# Editing a minibinder against a SpoVG family protein

The target is a SpoVG family protein from Sulfurihydrogenibium.

Target sequence: MKVTQVNLFPFNTGRIGGRVRAVAEVVLDDLILIRDIKLIESKHGGLFLSFPKKRSGNKFVDVVEILENQQLEQIRRAVVDKYKEMMDVKPEENID

Starting binder: SSLIRILYNIVAELVEEQFEELERKGLVDEFESLKAKAAVANDDELIVIYNQMWDLYDKVMDN

The two are predicted to dock like this:
């Protein structure tokens, strides 16, 4: 399964806490659009994805789960690469 | 503003997703206290609580 499009909407979080870097949408095989993916910075500086969630009873659960780790990494890489491409064009970084 | 409330809700959801680990680490009272403060916070206070919730998230995910 291939990521065929990434749309990225960076947050301008400047001084208030930049660990949530962007909201993203991905298209898989030109067939499935997943919205409301969050690009998040770990405390060690790496970037990971949080998939859209809903409240189910007394907890939140993912509405979308990518069950195969290689595919999850491909999606993460595609989003991260798009984010870095966009930030290279804009000199001000999202920093804390 | 609505931006800090959005950001706070995102991290609070990440922490709540880990509720079993909160229980295991004895951190439920800290989580409930932060949520209670956030419910009545103005934007300046919410920025502080947002960062405290990130600290809690890091405790939950840390081994």
């Amino acid at each position: 399964m291939k990521v065929t499009q990434v749309n990225l909407f960076p947050f301008n979080t400047g001084r208030i806490g930049g660990r949530v870097r962007a909201v993203a949408e991905v298209v898989l095989d030109d067939l499935i659009l997943i919205r409301d993916i969050k690009l998040i910075e770990s405390k060690h500086g790496g970037l990971f994805l949080s998939f859209p969630k809903k409240r189910s009873g007394n907890k939140f659960v993912d509405v979308v789960e990518i069950l195969e780790n290689q595919q999850l990494e491909q999606i993460r890489r595609a989003v991260v690469d798009k984010y870095k491409e966009m930030m290279d064009v804009k000199p001000e970084e999202n920093i804390d | 503003s609505s931006l800090i409330r959005i950001l706070y809700n995102i991290v609070a959801e990440l922490v709540e997703e880990q509720f079993e680990e909160l229980e295991r680490k004895g951190l439920v009272d800290e989580f409930e206290s932060l949520k209670a403060k956030a419910a009545v916070a103005n934007d300046d206070e919410l920025i502080v609580i947002y960062n405290q919730m990130w600290d809690l998230y890091d405790k939950v995910m840390d081994n």

All complexes here are computer models, and the outcomes drawn from them are predictions rather than measurements.

## Design 1: D58→E

D58→E, in the binder's third helix, is predicted to destabilize the complex severely. Aspartate forms a salt bridge with target R19 and rests against target K43, and glutamate does the same. Nearby, however, binder Y57 loses its contact with target F48. The charge is unchanged, so the extra methylene may shift the helix enough to separate that aromatic pair. The starting design is kept.

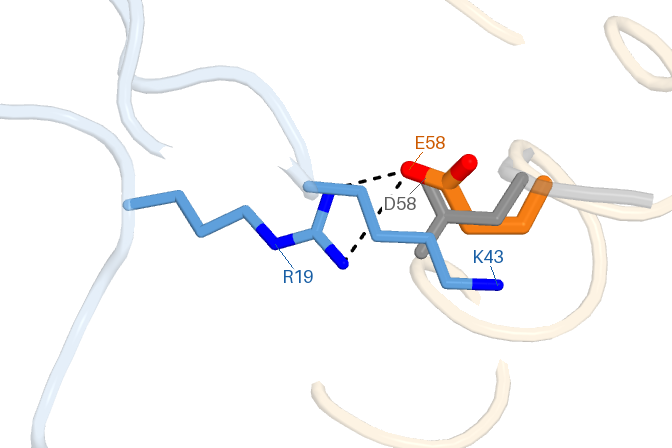
D58→E beside target R19 and K43, with the old side chain in gray, the new one in orange and target residues in blue. Here and below, any dashes link polar atoms that lie close in one sampled model; the discussion ignores those that don't recur across predictions.

## Design 2: I10→S and E13→L

With I10→S and E13→L in the first helix, the design is expected to be a much weaker binder than the start. Binder I10 lies against target V20 and K38, and binder E13 against target F60, but the edited binder cannot be placed reliably on the target. Serine removes hydrophobic bulk and leucine removes a charge. Either could be responsible, and both are dropped.

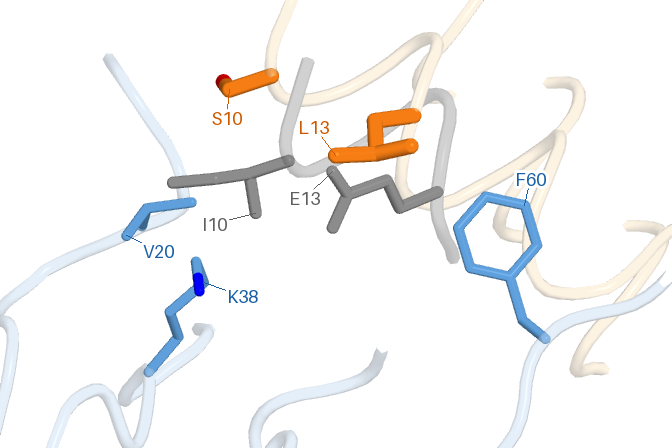
I10→S and E13→L with target V20, K38 and F60.

## Design 3: E17→S and F19→Y

The first-helix pair E17→S and F19→Y outperforms the start in silico. Binder E17 has a salt bridge with target K53 but also sits near the negatively charged target D62. Neutral serine still touches K53, and relief from the repulsion may outweigh the lost bridge. Binder position 19 has no lasting target contact with either ring, though its share cannot be separated out. This becomes the best design so far, and both edits carry forward.

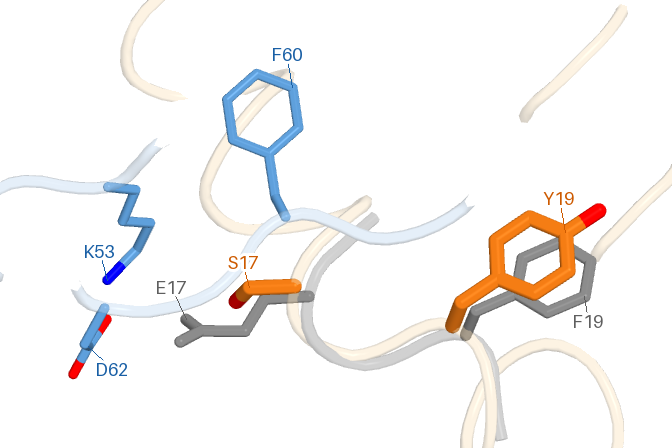
E17→S and F19→Y with target K53, F60 and D62.

## Design 4: E13→L and L14→F

Combining E13→L and L14→F in the first helix gives a design that underperforms the best design so far by a wide margin in silico. Beforehand, binder E13 contacts target F60, while binder L14 grazes target I40, S50 and K53. Afterward, no dependable binding arrangement emerges. E13→L is shared with design 2, which makes it a suspect, but the rigid phenylalanine ring could also fit poorly. Neither edit is kept.

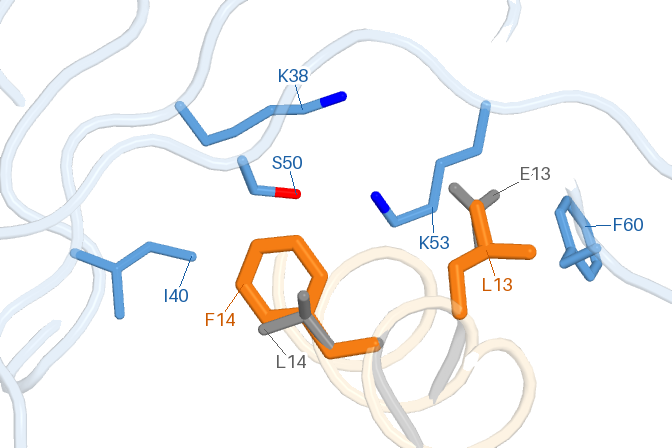
L14→F and E13→L, overlaid on the earlier design's pose, with target K38, I40, S50, K53 and F60.

## Design 5: I4→L and Y50→F

I4→L in the first helix and Y50→F in the third are together predicted to destabilize the complex. Binder position 4 touches target I16 either way. Binder Y50 skims the target loop at I16, G17, R19 and V20, whereas phenylalanine settles against I16, G17 and G18. This closer contact does not explain the loss, which could come from the missing hydroxyl or the altered branching at position 4. Both edits are discarded.

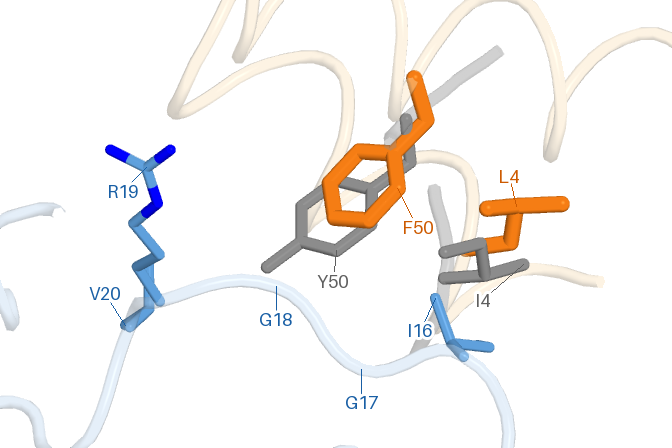
Y50→F and I4→L with target I16, G17, G18, R19 and V20.

## Design 6: A12→V

A12→V, in the first helix, leaves predicted binding about the same. Neither alanine nor valine holds a contact with the target, so the added hydrophobic surface seems to have nothing there to cover. The binder keeps A12.

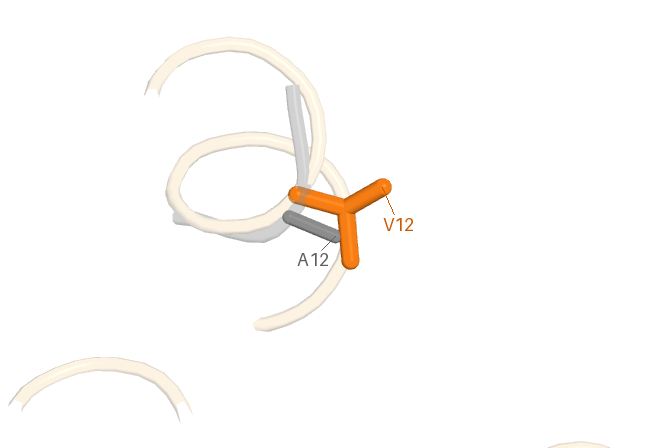
A12→V, with no target residue near enough to show.

## Design 7: I10→A

The first-helix edit I10→A is expected to give a weaker binder. Isoleucine fits against target V20 and K38, which alanine can hardly reach. Binder L14 gains a contact with target F48, but this does not make up the difference. The single edit suggests that hydrophobic bulk at position 10 supports the interface, and I10 stays.

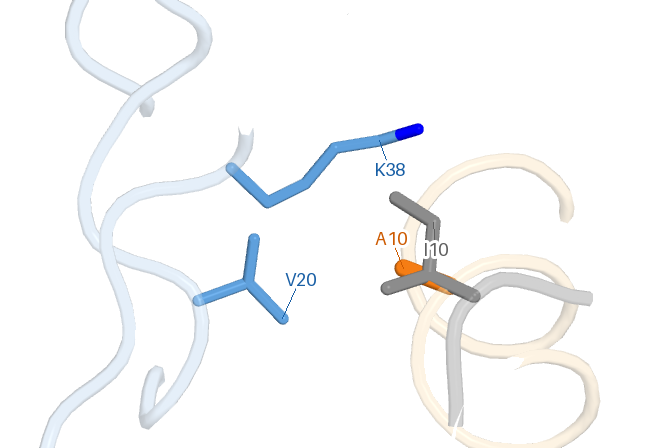
I10→A next to target V20 and K38.

## Design 8: I6→R and A38→G

With I6→R in the first helix and A38→G in the second, the design roughly matches the best design so far in silico. Binder I6 has no persistent target contact here, and arginine only brushes target F11. Binder position 38 is not engaged before or after. The result fits two peripheral sites, and neither edit is adopted.

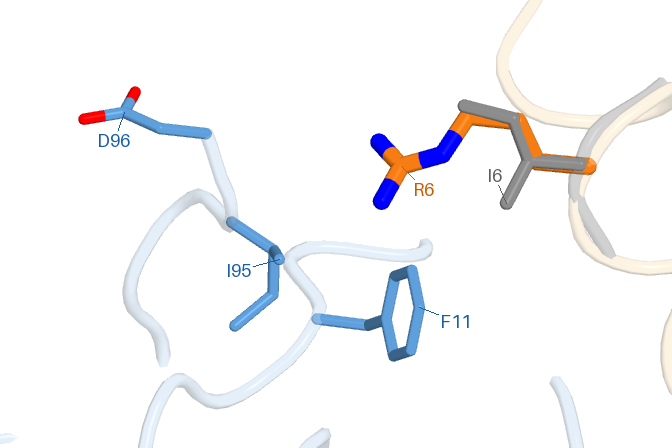
I6→R with target F11, I95 and D96.

## Design 9: L14→R and D62→A

L14→R in the first helix and D62→A in the binder's terminal loop are predicted to destabilize the complex greatly. Leucine only lightly touches target I40, S50 and K53. Arginine presses against target F48 and S50 and hydrogen-bonds to S50, but brings a positive charge close to target K53.

Alanine, meanwhile, gives up the salt bridge from binder D62 to target K43, and binder Y57 loses contact with target F48. Repulsion, the missing bridge and the separated aromatic pair may each contribute, outweighing the new hydrogen bond. Both edits are dropped.

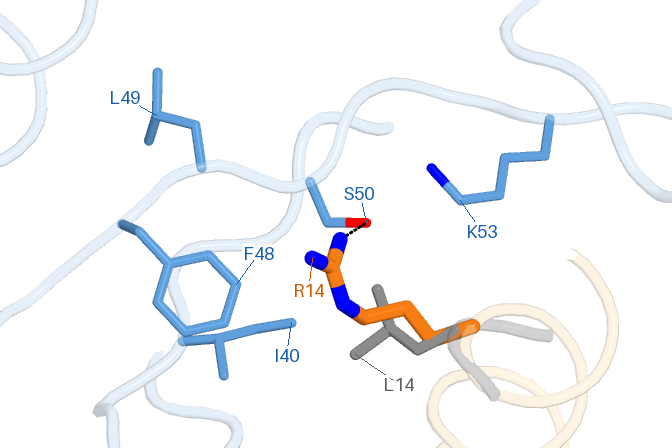
L14→R among target I40, F48, L49, S50 and K53.

## Design 10: E16→G

E16→G, in the first helix, is predicted to stabilize the complex. Glutamate forms a salt bridge with target R55 and leans on target F60. With glycine, these give way to a hydrogen bond between the binder's backbone and that of F60, a strand residue. Binder E13 also gains a salt bridge with target K38 and a contact with target K53, while binder Y19 reaches target N58.

Glycine usually costs helix stability, but here losing the side chain may let the helix sit closer to the strand. The edit joins E17→S and F19→Y in the new best design so far.

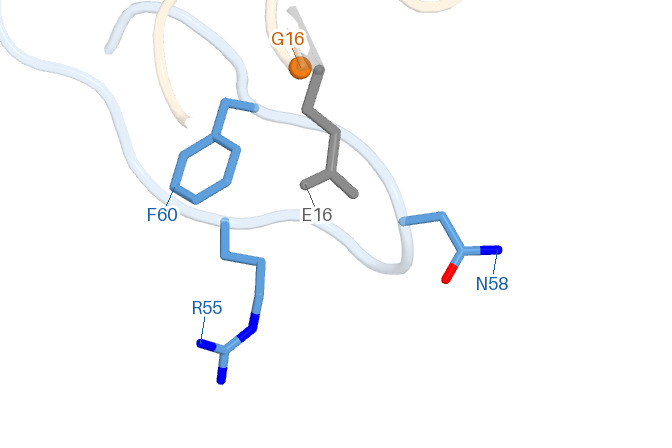
E16→G with target R55, N58 and F60.

## Design 11: I6→R

On its own, I6→R makes no clear difference to predicted binding. In the best design so far, this first-helix isoleucine touches target F11, and arginine preserves the contact, perhaps through the hydrocarbon part of its side chain. I6 is retained.

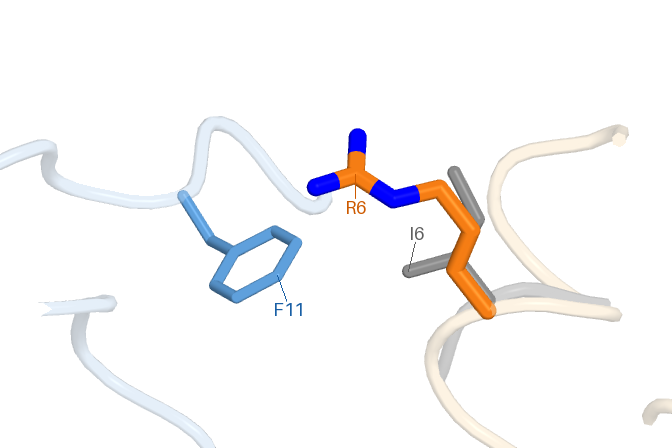
I6→R beside target F11.

## Design 12: I47→E

I47→E, in the third helix, is expected to bind about as well as the best design so far. Glutamate lies against target I16 just as isoleucine does, although binder I4 loses its own contact with I16. Tolerance of a charge suggests that the site is partly exposed to solvent. The edit is not carried forward.

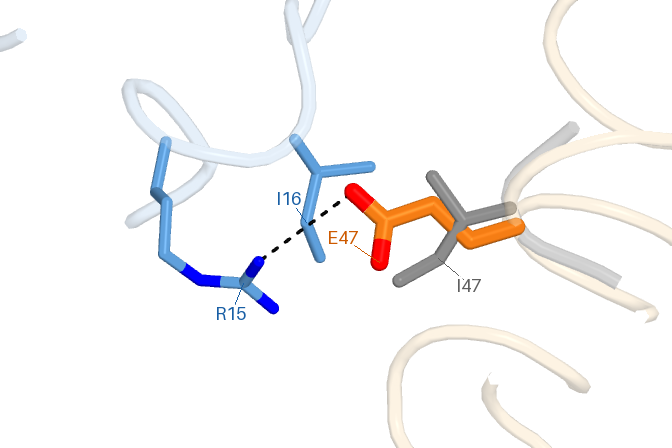
I47→E near target R15 and I16.

## Design 13: L14→S

The design carrying L14→S in the first helix underperforms in silico. Leucine now rests on target F48, while serine makes only glancing contact with target S50 and K53. Farther away, binder I6 and I10 lose target F11, and binder Y50 loses target I16. Removing the leucine may therefore loosen the fit well beyond its own site. The binder keeps L14.

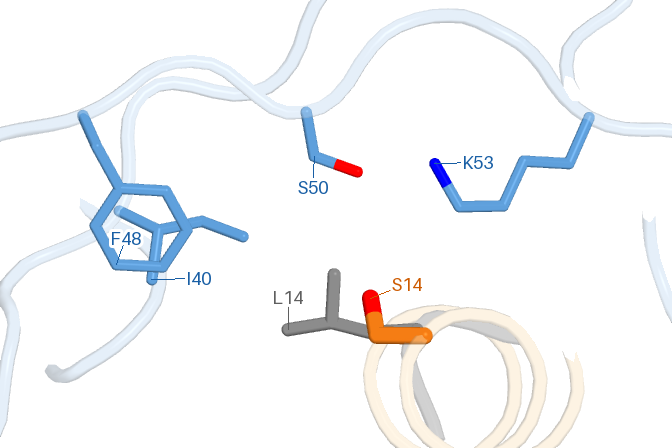
L14→S with target I40, F48, S50 and K53.

## Design 14: I6→R and K35→R

Pairing I6→R in the first helix with K35→R in the second leaves the predicted stability of the complex essentially unchanged. Binder position 6 again keeps its contact with target F11. Binder K35 just reaches target N58, and its replacement lies near the similarly charged target R55. Any repulsion appears minor, possibly because both side chains can move. Neither edit is kept.

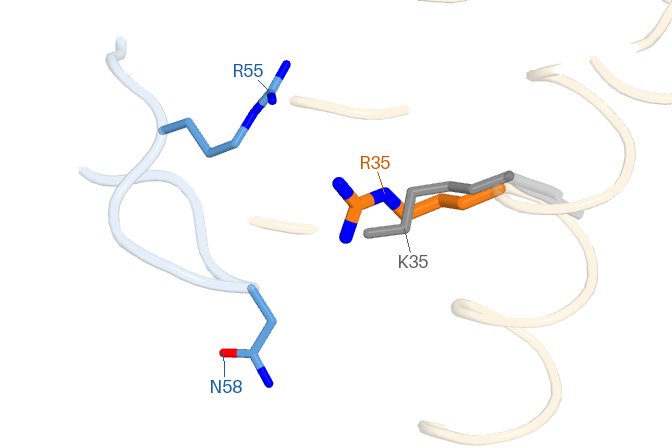
K35→R near target R55 and N58.

## Design 15: L3→G

L3→G, near the start of the first helix, is on a par with the best design so far in silico. Leucine touches target F11 and I16, whereas glycine holds on to neither, and binder Y50 also loses I16. The contacts do not explain why these losses cost so little. L3 stays in place.

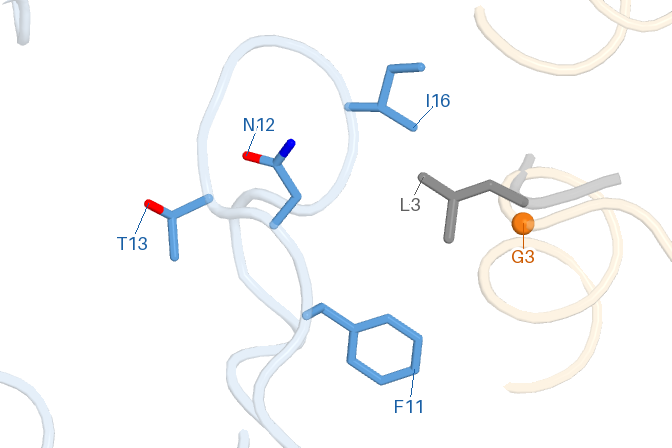
L3→G with target F11, N12, T13 and I16.

## Design 16: D62→E

D62→E, in the binder's terminal loop, is predicted to be roughly neutral. At this stage the aspartate has only a faint contact with target K43, and glutamate has no consistent partner on the target. There seems to be little to lose, and the edit is set aside.

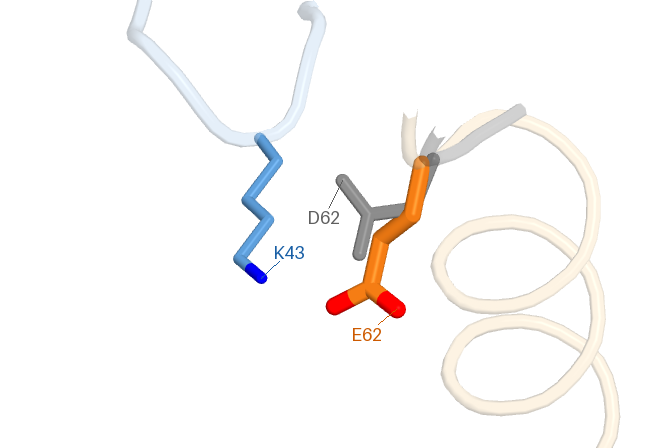
Binder D62→E near target K43.

## Design 17: N51→S

With N51→S in the third helix, the design is expected to be neither a clearly stronger nor a clearly weaker binder. Asparagine grazes target I16, while serine is out of contact, and binder I47 also parts from I16. As in designs 12 and 15, some contact with this target residue appears dispensable. N51 is retained.

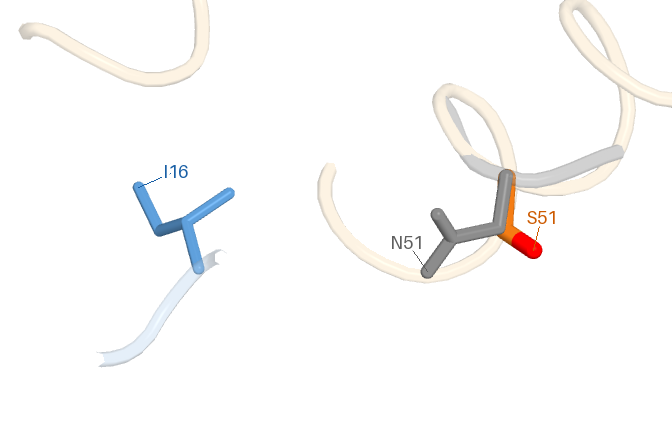
N51→S near target I16.

## Design 18: I10→L

I10→L, in the first helix, is expected to make a far weaker binder. Isoleucine contacts target F11, V20 and K38. Leucine keeps only K38, and binder L7 loses target V20 as well. The two side chains have the same size and similar hydrophobicity, so shape is the likely cause: isoleucine branches closer to the backbone, which may suit the space beside V20. The edit is rejected.

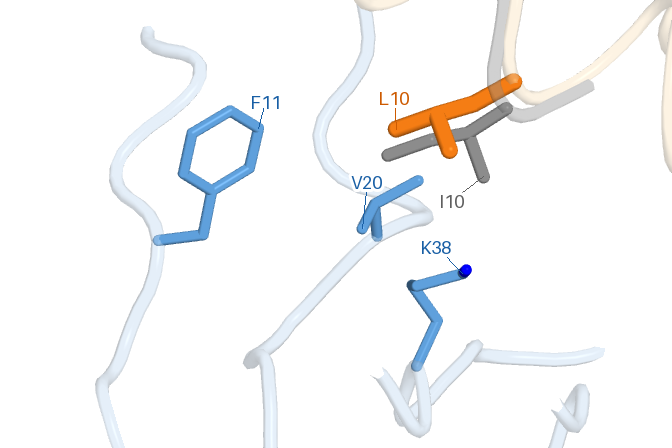
I10→L with target F11, V20 and K38.

## Final design: E16→G, E17→S and F19→Y

Design 10 is the best overall. It is expected to be a stronger binder than the start, and its interface is modelled with confidence.

Final binder: SSLIRILYNIVAELVGSQYEELERKGLVDEFESLKAKAAVANDDELIVIYNQMWDLYDKVMDN

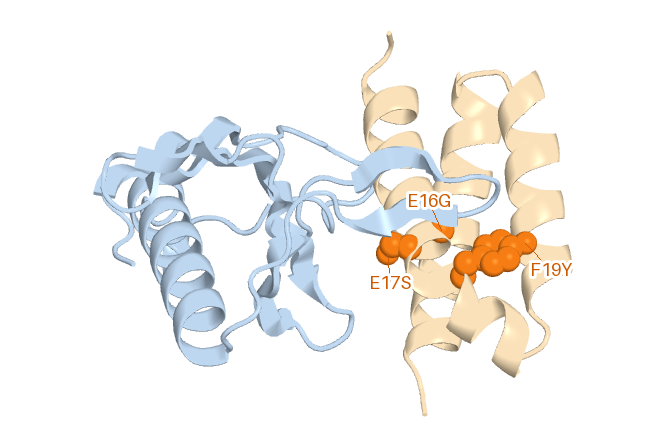
The whole final complex, with the target in pale blue, the binder in pale orange and the side chains that differ from the start as orange spheres.

## What this target wants from a binder

The predictions favor a hydrophobic face on the binder's first helix, with isoleucine at position 10 against target F11, V20 and K38, and leucine at 14 against target F48. Binder L7 extends this face over target F11, T13, I16 and V20, though no edit tests it.

Along the target strands bearing K53 and F60, the predictions favor small, uncharged binder residues: glycine at 16 and serine at 17, the latter introduced only alongside tyrosine at 19. Binder E13 pairs with target K38 and seems worth keeping, although it is never edited alone.

On the third helix, the models favor aspartate over glutamate at binder position 58, opposite target R19 and K43. Aromatic residues complete this patch, with binder W54 on target R19 and I40, and binder Y57 on target F48. Neither is edited, but both designs in which Y57 is seen to leave F48 have much weaker predicted binding.

The edits tried at binder positions 3, 6, 12, 35, 38, 47 and 51, and glutamate at 62, change little. The predictions argue against shrinking or reshaping binder I10, putting serine at 14 or lengthening D58. On the less certain evidence of paired edits, they also discourage leucine at 13, arginine or phenylalanine at 14, and I4→L combined with Y50→F.